Engineer: The target is a bacterial putative pre-16S rRNA nuclease.

Target sequence: MGRALALDIGTKRTGAAITDDLNITAQAVGVHATTGYKSELARVRELMEKYEIDTIIIGHPINMNGSKGKRAIACESIARKLERDVKAKVILWDERLTTVEAEEALVETGASRKKRKQIVDQVAAQLILSSWLASGKTPGL

Starting minibinder sequence: HLSPAQRFARMLLDILQKNMGKIPKLRQLLEDHKKLVDDIIKKPKVTVDDVIEAIELFQKIQAVGAQ

A model of the two together, with the target as the first chain:
């Protein structure tokens, strides 16, 4: 059973998290600068050389009203290209129920947008991966 | 109606309770942070420090698998 890798793809940086060897917890594996798809592919291949990854989870930053902004459309494009270019299942995962809840909790406190982004960016990939793990999906019986 | 902070705290509690039988270190984390989680769930207004502590608890939960 291979591991799952989650990506929180931003405009300038991508956060990554990978499951432990039991596929129970989400381990942060860094935040890296991104200059486009080529840099994302290179990072994914680097991680796949180190770990046996069979699933890639890409955060899908859909707006709360269900509409897609530029980031959501960009993530869809990267997902299609990764599915083409690496030997792994690629899944888009809705961020509205994980990273958005953490950010909205910070909004309730009155924290500035800069502080909210600083805090949430540290954990976003882990939140995406933890949410996917918690979905309880078991392949077959 | 649960607030976003209450939903986040309940998610953390759910993760701990569902997995502490498989990963005993999570039982200790639940016991150590039960007051924080209960306070967030019960408070009419949470502080930024409360949310930071809850996010740090999430990170501690995930770090258990790195050992």

Analyst: All structures and binding effects here are predicted by computation, not measured in a laboratory.

Engineer: What does Thr47→Gln do? The threonine sits in a binder loop and only grazes the target's Thr109.

Analyst: Predicted binding is about the same, so the starting design remains the parent. Glutamine also just brushes Thr109, which suggests that a longer polar side chain finds nothing more to hold here.

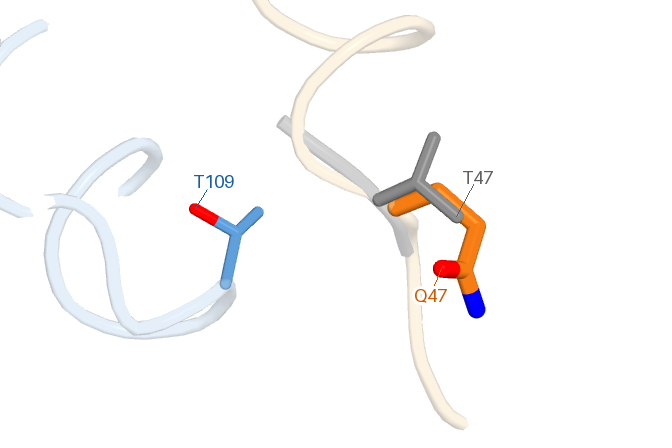
Binder Thr47→Gln beside target Thr109, with the old side chain in gray, the new one in orange and the target residue in blue. Only one of the repeated predictions is pictured each time, with dashes for its possible hydrogen bonds; only those that persist from model to model count as bonds in the text.

Engineer: Next door, in the binder's third helix, Val48 rests against that same threonine. How does Val48→Asp fare?

Analyst: There is little change in predicted binding, and the parent stays. Aspartate keeps the packing and adds a hydrogen bond to target Thr109, while binder Asn19 and Lys22 gain contact with target Ile24. The cost of drawing a charged group partly out of water may offset these gains.

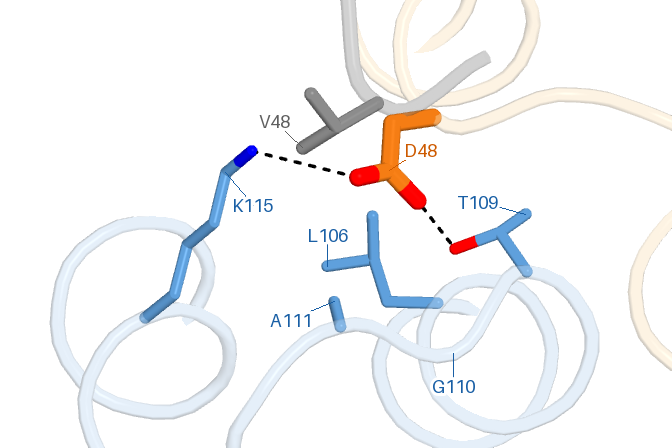
Binder Val48→Asp with target Leu106, Thr109, Ala111 and Lys115.

Engineer: Arg7, in the binder's first helix, lies against target Glu101 and forms a salt bridge with it. What about Arg7→Lys?

Analyst: The mutant is predicted to bind about as well as the parent and is not kept. Lysine still lies against Glu101 but loses the salt bridge, and binder Phe58 picks up contact with target Val123. The bridge may be worth little, as is common for ion pairs exposed to water.

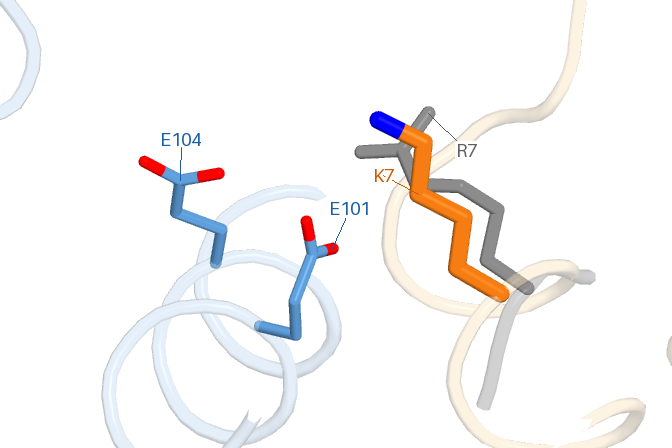
Binder Arg7→Lys with target Glu101 and Glu104.

Engineer: And Ile23→Leu, in a binder loop where the isoleucine leans on target Ile24?

Analyst: Predicted binding is stronger, and this mutant becomes the parent. Leucine keeps the contact with target Ile24, and binder Asn19 and Lys22 now meet that residue too. Moving the side chain's branch away from the backbone may let the loop fit more comfortably. The same added contacts appear with Val48→Asp without a benefit, though, so they cannot be the whole explanation.

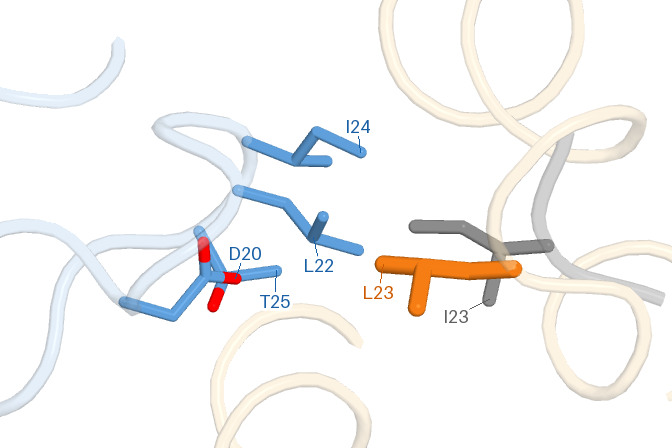
Binder Ile23→Leu with target Asp20, Leu22, Ile24 and Thr25.

Engineer: Glu31→Lys reverses a charge in the binder's second helix, at a residue with no lasting contact with the target. Does it matter?

Analyst: It leaves predicted binding essentially unchanged, and the parent keeps its glutamate. Lysine does not engage the target either, so the position is probably too distant for its charge to count.

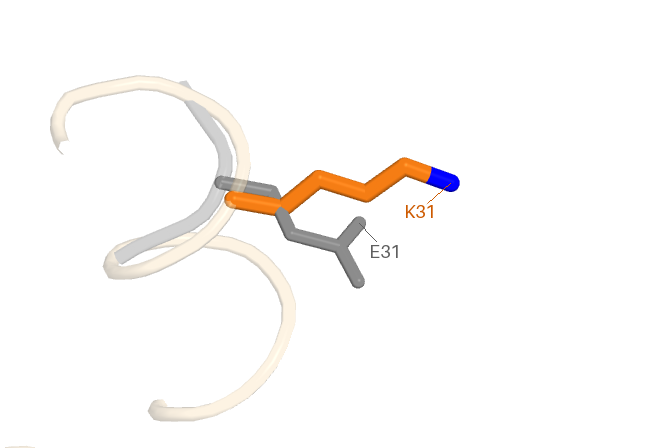
Binder Glu31→Lys, with no target residue near enough to be drawn.

Engineer: Ile15, in the binder's first helix, just reaches target Ser130. What happens with Ile15→Val?

Analyst: The mutant has weaker predicted binding and is set aside. Valine, a carbon shorter, has no consistent contact with the target. The isoleucine may fill useful space at the interface or support the binder's own helices, despite its light touch.

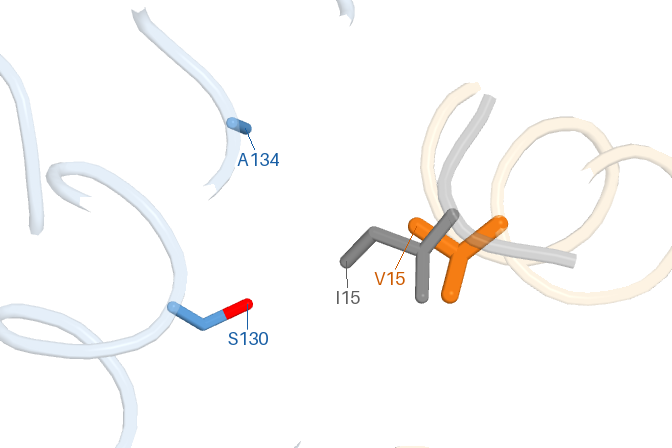
Binder Ile15→Val with target Ser130 and Ala134.

Engineer: Near the end of the binder's third helix, Ala66 skims target Gln27. What comes of Ala66→Ile?

Analyst: Binding is predicted to be weaker, so alanine stays. Isoleucine does settle against Gln27, but farther along the helix binder Ile55 loses its contact with target Ile119. One reading is that the added bulk shifts the helix, trading a hydrophobic contact for a less useful one with a polar residue.

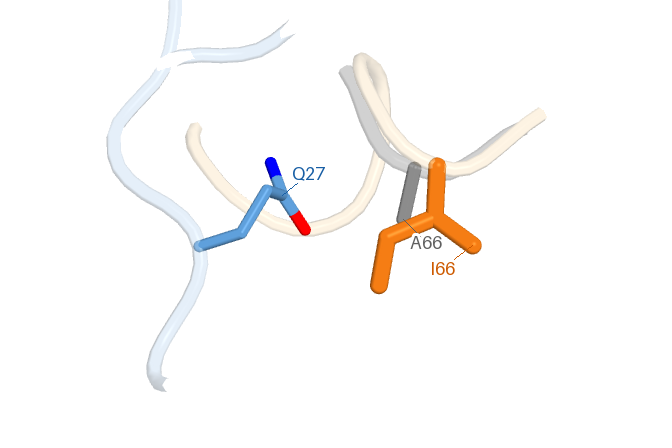
Binder Ala66→Ile beside target Gln27.

Engineer: In the same helix, binder Gln62 sits against target Ala26 and hydrogen-bonds to its backbone, while its own backbone bonds to target Thr25 and Gln27. How about Gln62→Leu?

Analyst: Predicted binding is far weaker, and the mutation is dropped. The mutant cannot be placed reliably on the target, so there are no new contacts to describe. Leucine's side chain cannot form hydrogen bonds, and it would probably cover a polar stretch of target backbone without satisfying it.

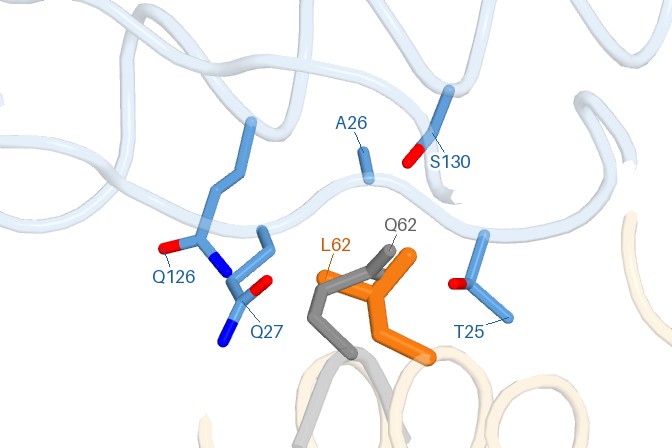
Binder Gln62→Leu with target Thr25, Ala26, Gln27, Gln126 and Ser130.

Engineer: One turn along, binder Gly65 lightly touches target Asp20, Thr25 and Gln27. What is the effect of Gly65→Lys?

Analyst: It weakens predicted binding, and the parent keeps glycine. How this mutant sits on the target is uncertain. Although lysine could in principle pair with Asp20, a long side chain may not fit where glycine lets the helix come close.

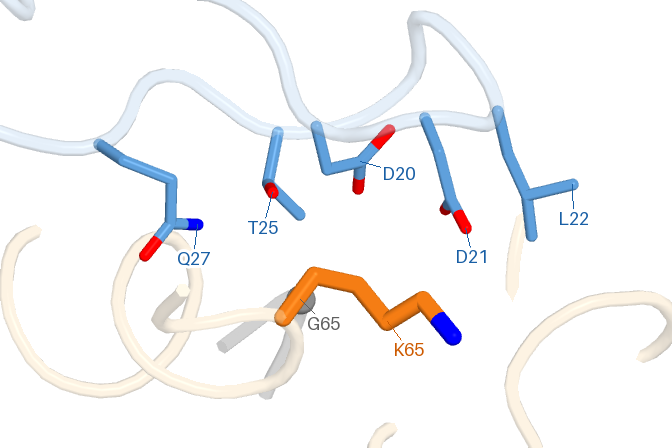
Binder Gly65→Lys with target Asp20, Asp21, Thr25 and Gln27.

Engineer: Phe58, in the middle of the binder's third helix, lies against Gln126, Leu127 and Ser130 on a target helix. What does Phe58→Ile give?

Analyst: Much weaker predicted binding, so it is not carried forward. No dependable bound arrangement emerges. Isoleucine is hydrophobic too, but it is smaller and branched, and it likely cannot cover the surface that the flat ring does.

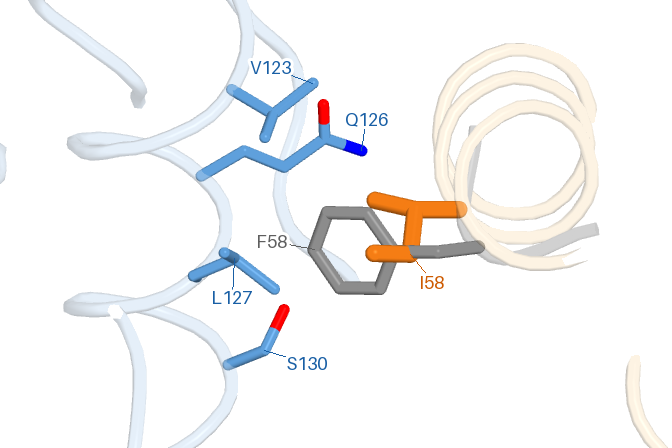
Binder Phe58→Ile with target Val123, Gln126, Leu127 and Ser130.

Engineer: In the current parent, binder Arg7 rests on target Glu101 and forms salt bridges with it and Glu104. What about Arg7→Val?

Analyst: Predicted binding holds roughly level, and the parent is unchanged. Valine keeps the contact with Glu101 but has no charge for a salt bridge. Together with the lysine mutant, this suggests that the bridges add little net benefit.

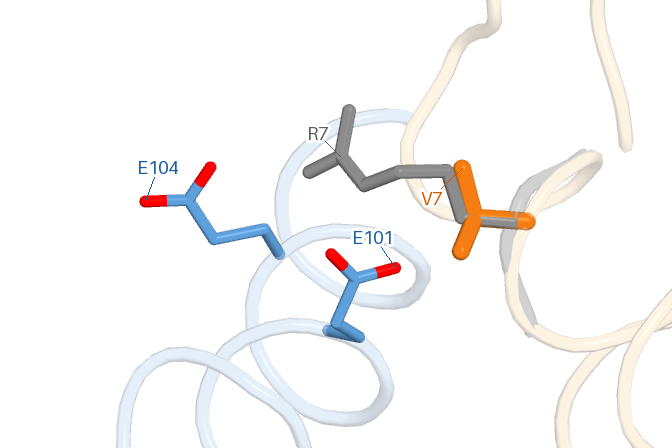
Binder Arg7→Val with target Glu101 and Glu104.

Engineer: Ile15→Tyr puts a large aromatic residue where the binder's isoleucine grazes target Ser130. How does that compare?

Analyst: This mutant is weaker than the parent in predicted binding and is discarded. Tyrosine makes a hydrogen bond to the backbone of target Ile24, but accommodating the ring may cost more than the bond returns. Since valine also falls short, the site seems to prefer something of isoleucine's size and shape.

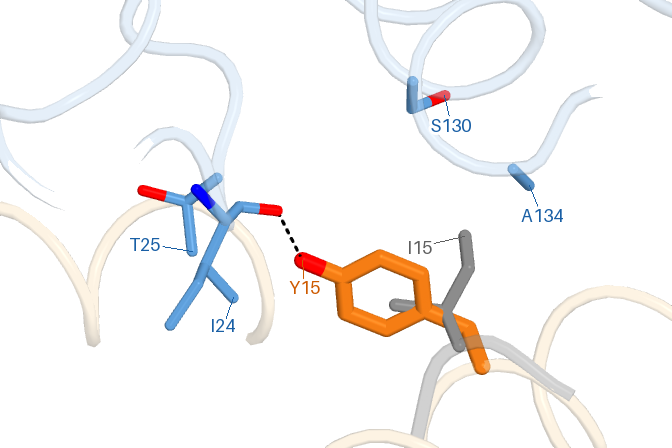
Binder Ile15→Tyr with target Ile24, Thr25, Ser130 and Ala134.

Engineer: Take binder Phe58 again, with its ring against target Gln126, Leu127 and Ser130. What happens with Phe58→Leu?

Analyst: Predicted binding becomes far weaker, and phenylalanine stays. The mutant has no trustworthy placement on the target. Leucine suits a helix better than isoleucine does, so their shared loss points toward the missing ring and away from helix stability as the cause.

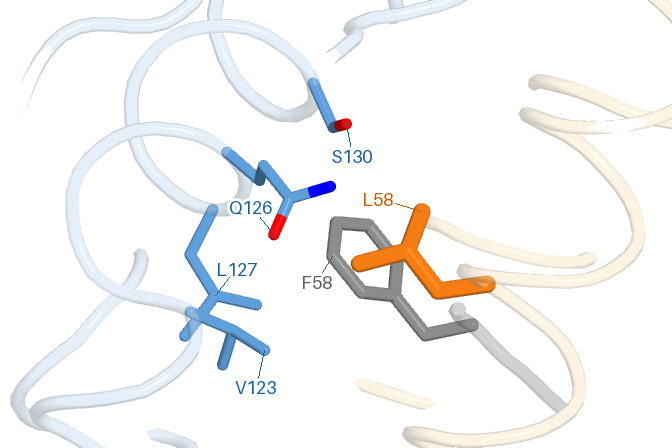
Binder Phe58→Leu with target Val123, Gln126, Leu127 and Ser130.

Engineer: And Gln62→Ile, at the binder residue that hydrogen-bonds with target Thr25, Ala26 and Gln27?

Analyst: The prediction is for much weaker binding, so the parent stands. Its contacts cannot be read with any confidence. Like leucine, isoleucine removes the side-chain amide, which supports the idea that the target backbone here needs a polar partner.

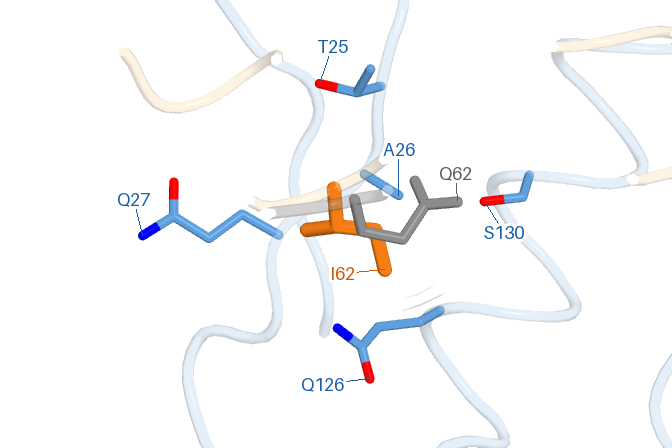
Binder Gln62→Ile with target Thr25, Ala26, Gln27, Gln126 and Ser130.

Engineer: Ile55, in the binder's third helix, nestles against target Ile119 and Val123. What does Ile55→Pro do?

Analyst: It makes predicted binding far weaker and is not kept. The model offers no reliable complex. Proline lacks the backbone hydrogen that a helix needs, so it probably distorts the helix carrying binder Phe58 and Gln62. That effect cannot be separated from the loss of isoleucine's hydrophobic packing.

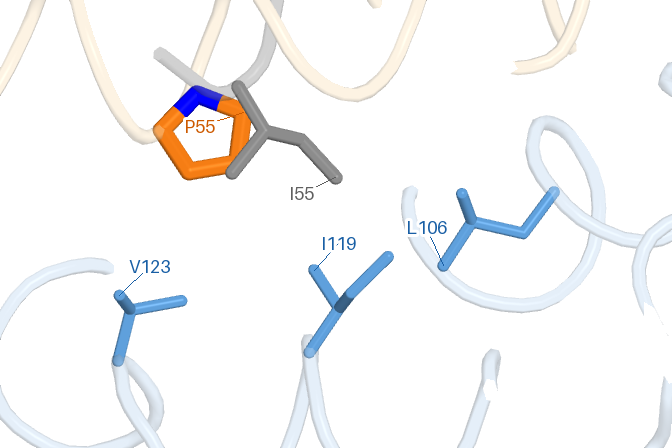
Binder Ile55→Pro with target Leu106, Ile119 and Val123.

Engineer: What about Gln62→Asn? The binder's glutamine lies on target Ala26 and hydrogen-bonds along the stretch from Thr25 to Gln27.

Analyst: Predicted binding is far stronger, and this mutant, which also carries Leu23, becomes the parent. Asparagine keeps the packing on target Ala26 and the hydrogen bond to its backbone. Its own backbone still bonds to target Gln27, though no longer to Thr25.

Contacts also change along the binder's first helix. Ser3, just before it, gains a hydrogen bond to target Glu108, binder Ala5 meets target Ala105, and binder Phe8 meets target Glu101. Meanwhile binder Arg7 stops packing against Glu101, and binder Asn19 and Lys22 leave target Ile24. The same amide on a shorter side chain may let the whole binder seat itself differently while preserving the bond that leucine and isoleucine cannot make.

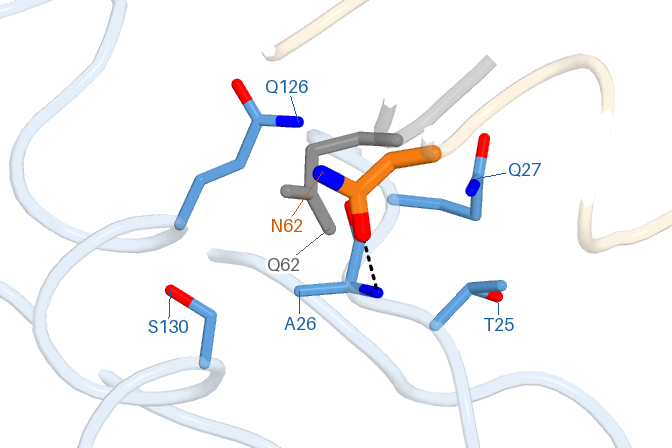
Binder Gln62→Asn with target Thr25, Ala26, Gln27, Gln126 and Ser130.

Engineer: In this parent, Met20 of the first helix rests on target Thr25. How does Met20→Leu fare?

Analyst: Predicted binding hardly moves, so methionine stays. Leucine lies against target Ile24 instead, and binder Phe58 gains contact with target Ser130. This looks like an even exchange between neighbouring spots on the target loop.

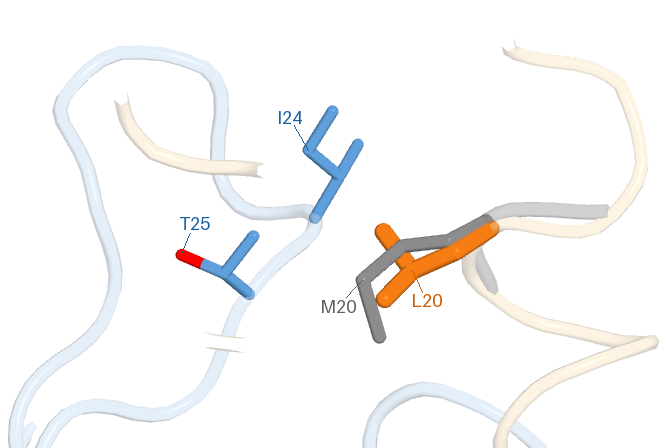
Binder Met20→Leu with target Ile24 and Thr25.

Engineer: Nearby in that helix, binder Lys18 leans on target Ala134. What comes of Lys18→Met?

Analyst: Mutant and parent are about equal in predicted binding, and the parent is retained. Methionine touches target Lys137 as well as Ala134, and binder Phe58 again picks up target Ser130. The contact probably relies on the side chain's nonpolar length, which both residues offer, more than on charge.

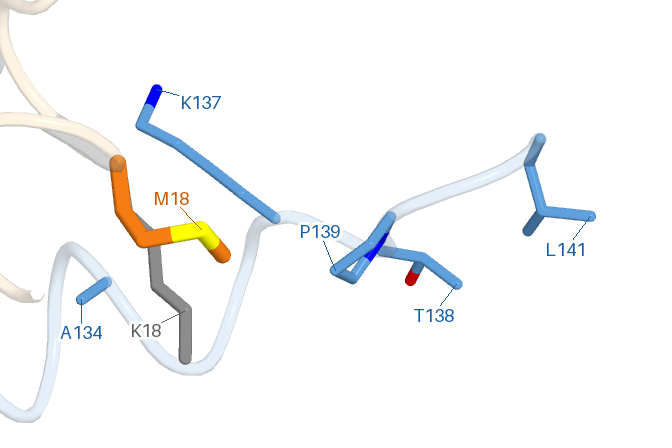
Binder Lys18→Met with target Ala134, Lys137, Thr138, Pro139 and Leu141.

Engineer: Val51, in the binder's third helix, sits against target Leu106. What does Val51→Ile give?

Analyst: No appreciable change in predicted binding, so valine remains. Isoleucine meets the same Leu106, and its extra carbon appears to fit without finding a new partner.

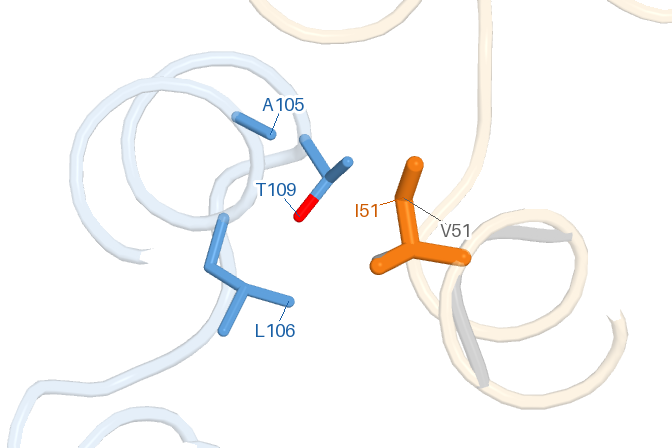
Binder Val51→Ile with target Ala105, Leu106 and Thr109.

Engineer: Which design comes out best overall?

Analyst: The one carrying Ile23→Leu and Gln62→Asn. Its predicted binding is far stronger than the starting design's, and its interface is modelled with confidence.

Final sequence: HLSPAQRFARMLLDILQKNMGKLPKLRQLLEDHKKLVDDIIKKPKVTVDDVIEAIELFQKINAVGAQ

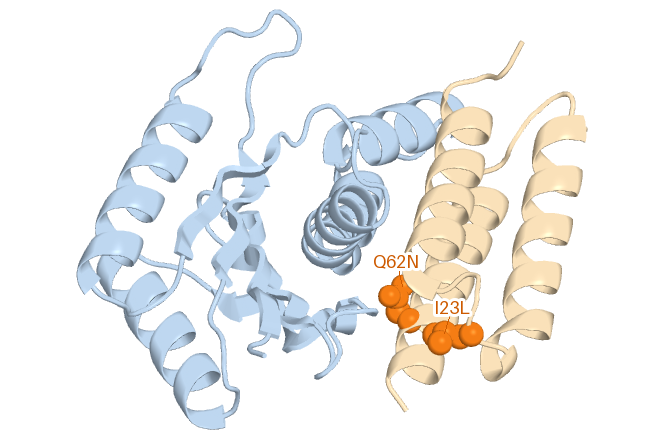
The whole final complex, with the target in pale blue, the binder in pale orange and the changed side chains, Leu23 and Asn62, as orange spheres.

Engineer: So what does this target want from a binder?

Analyst: The predictions favor an intact third helix that offers both hydrophobic packing and a well-placed polar group. Binder position 62 needs an amide to hydrogen-bond to the backbone of target Ala26, with asparagine much preferred to glutamine. Position 58 calls for phenylalanine's ring, which in the final design lies on target Val123 and Leu127. Binder Val51, Ile52 and Ile55 continue that hydrophobic face over target Leu106, Ile119 and Val123.

Elsewhere on the binder, they favor isoleucine at 15, against target Ser130 and Ser131, and leucine at 23, although Leu23 has no firm target contact in the final model. Binder Phe8, Asn19 and Gln59 also engage the target, but no mutant tests them. Positions 7, 18, 20, 31, 47, 48 and 51 tolerate the substitutions tried, and an extra hydrogen bond or salt bridge does not by itself mean stronger predicted binding.

The predictions argue most against leucine or isoleucine at 58 or 62 and proline at 55. They also disfavor valine or tyrosine at 15, and lysine at 65 or isoleucine at 66, where small residues seem to suit the close approach to the target.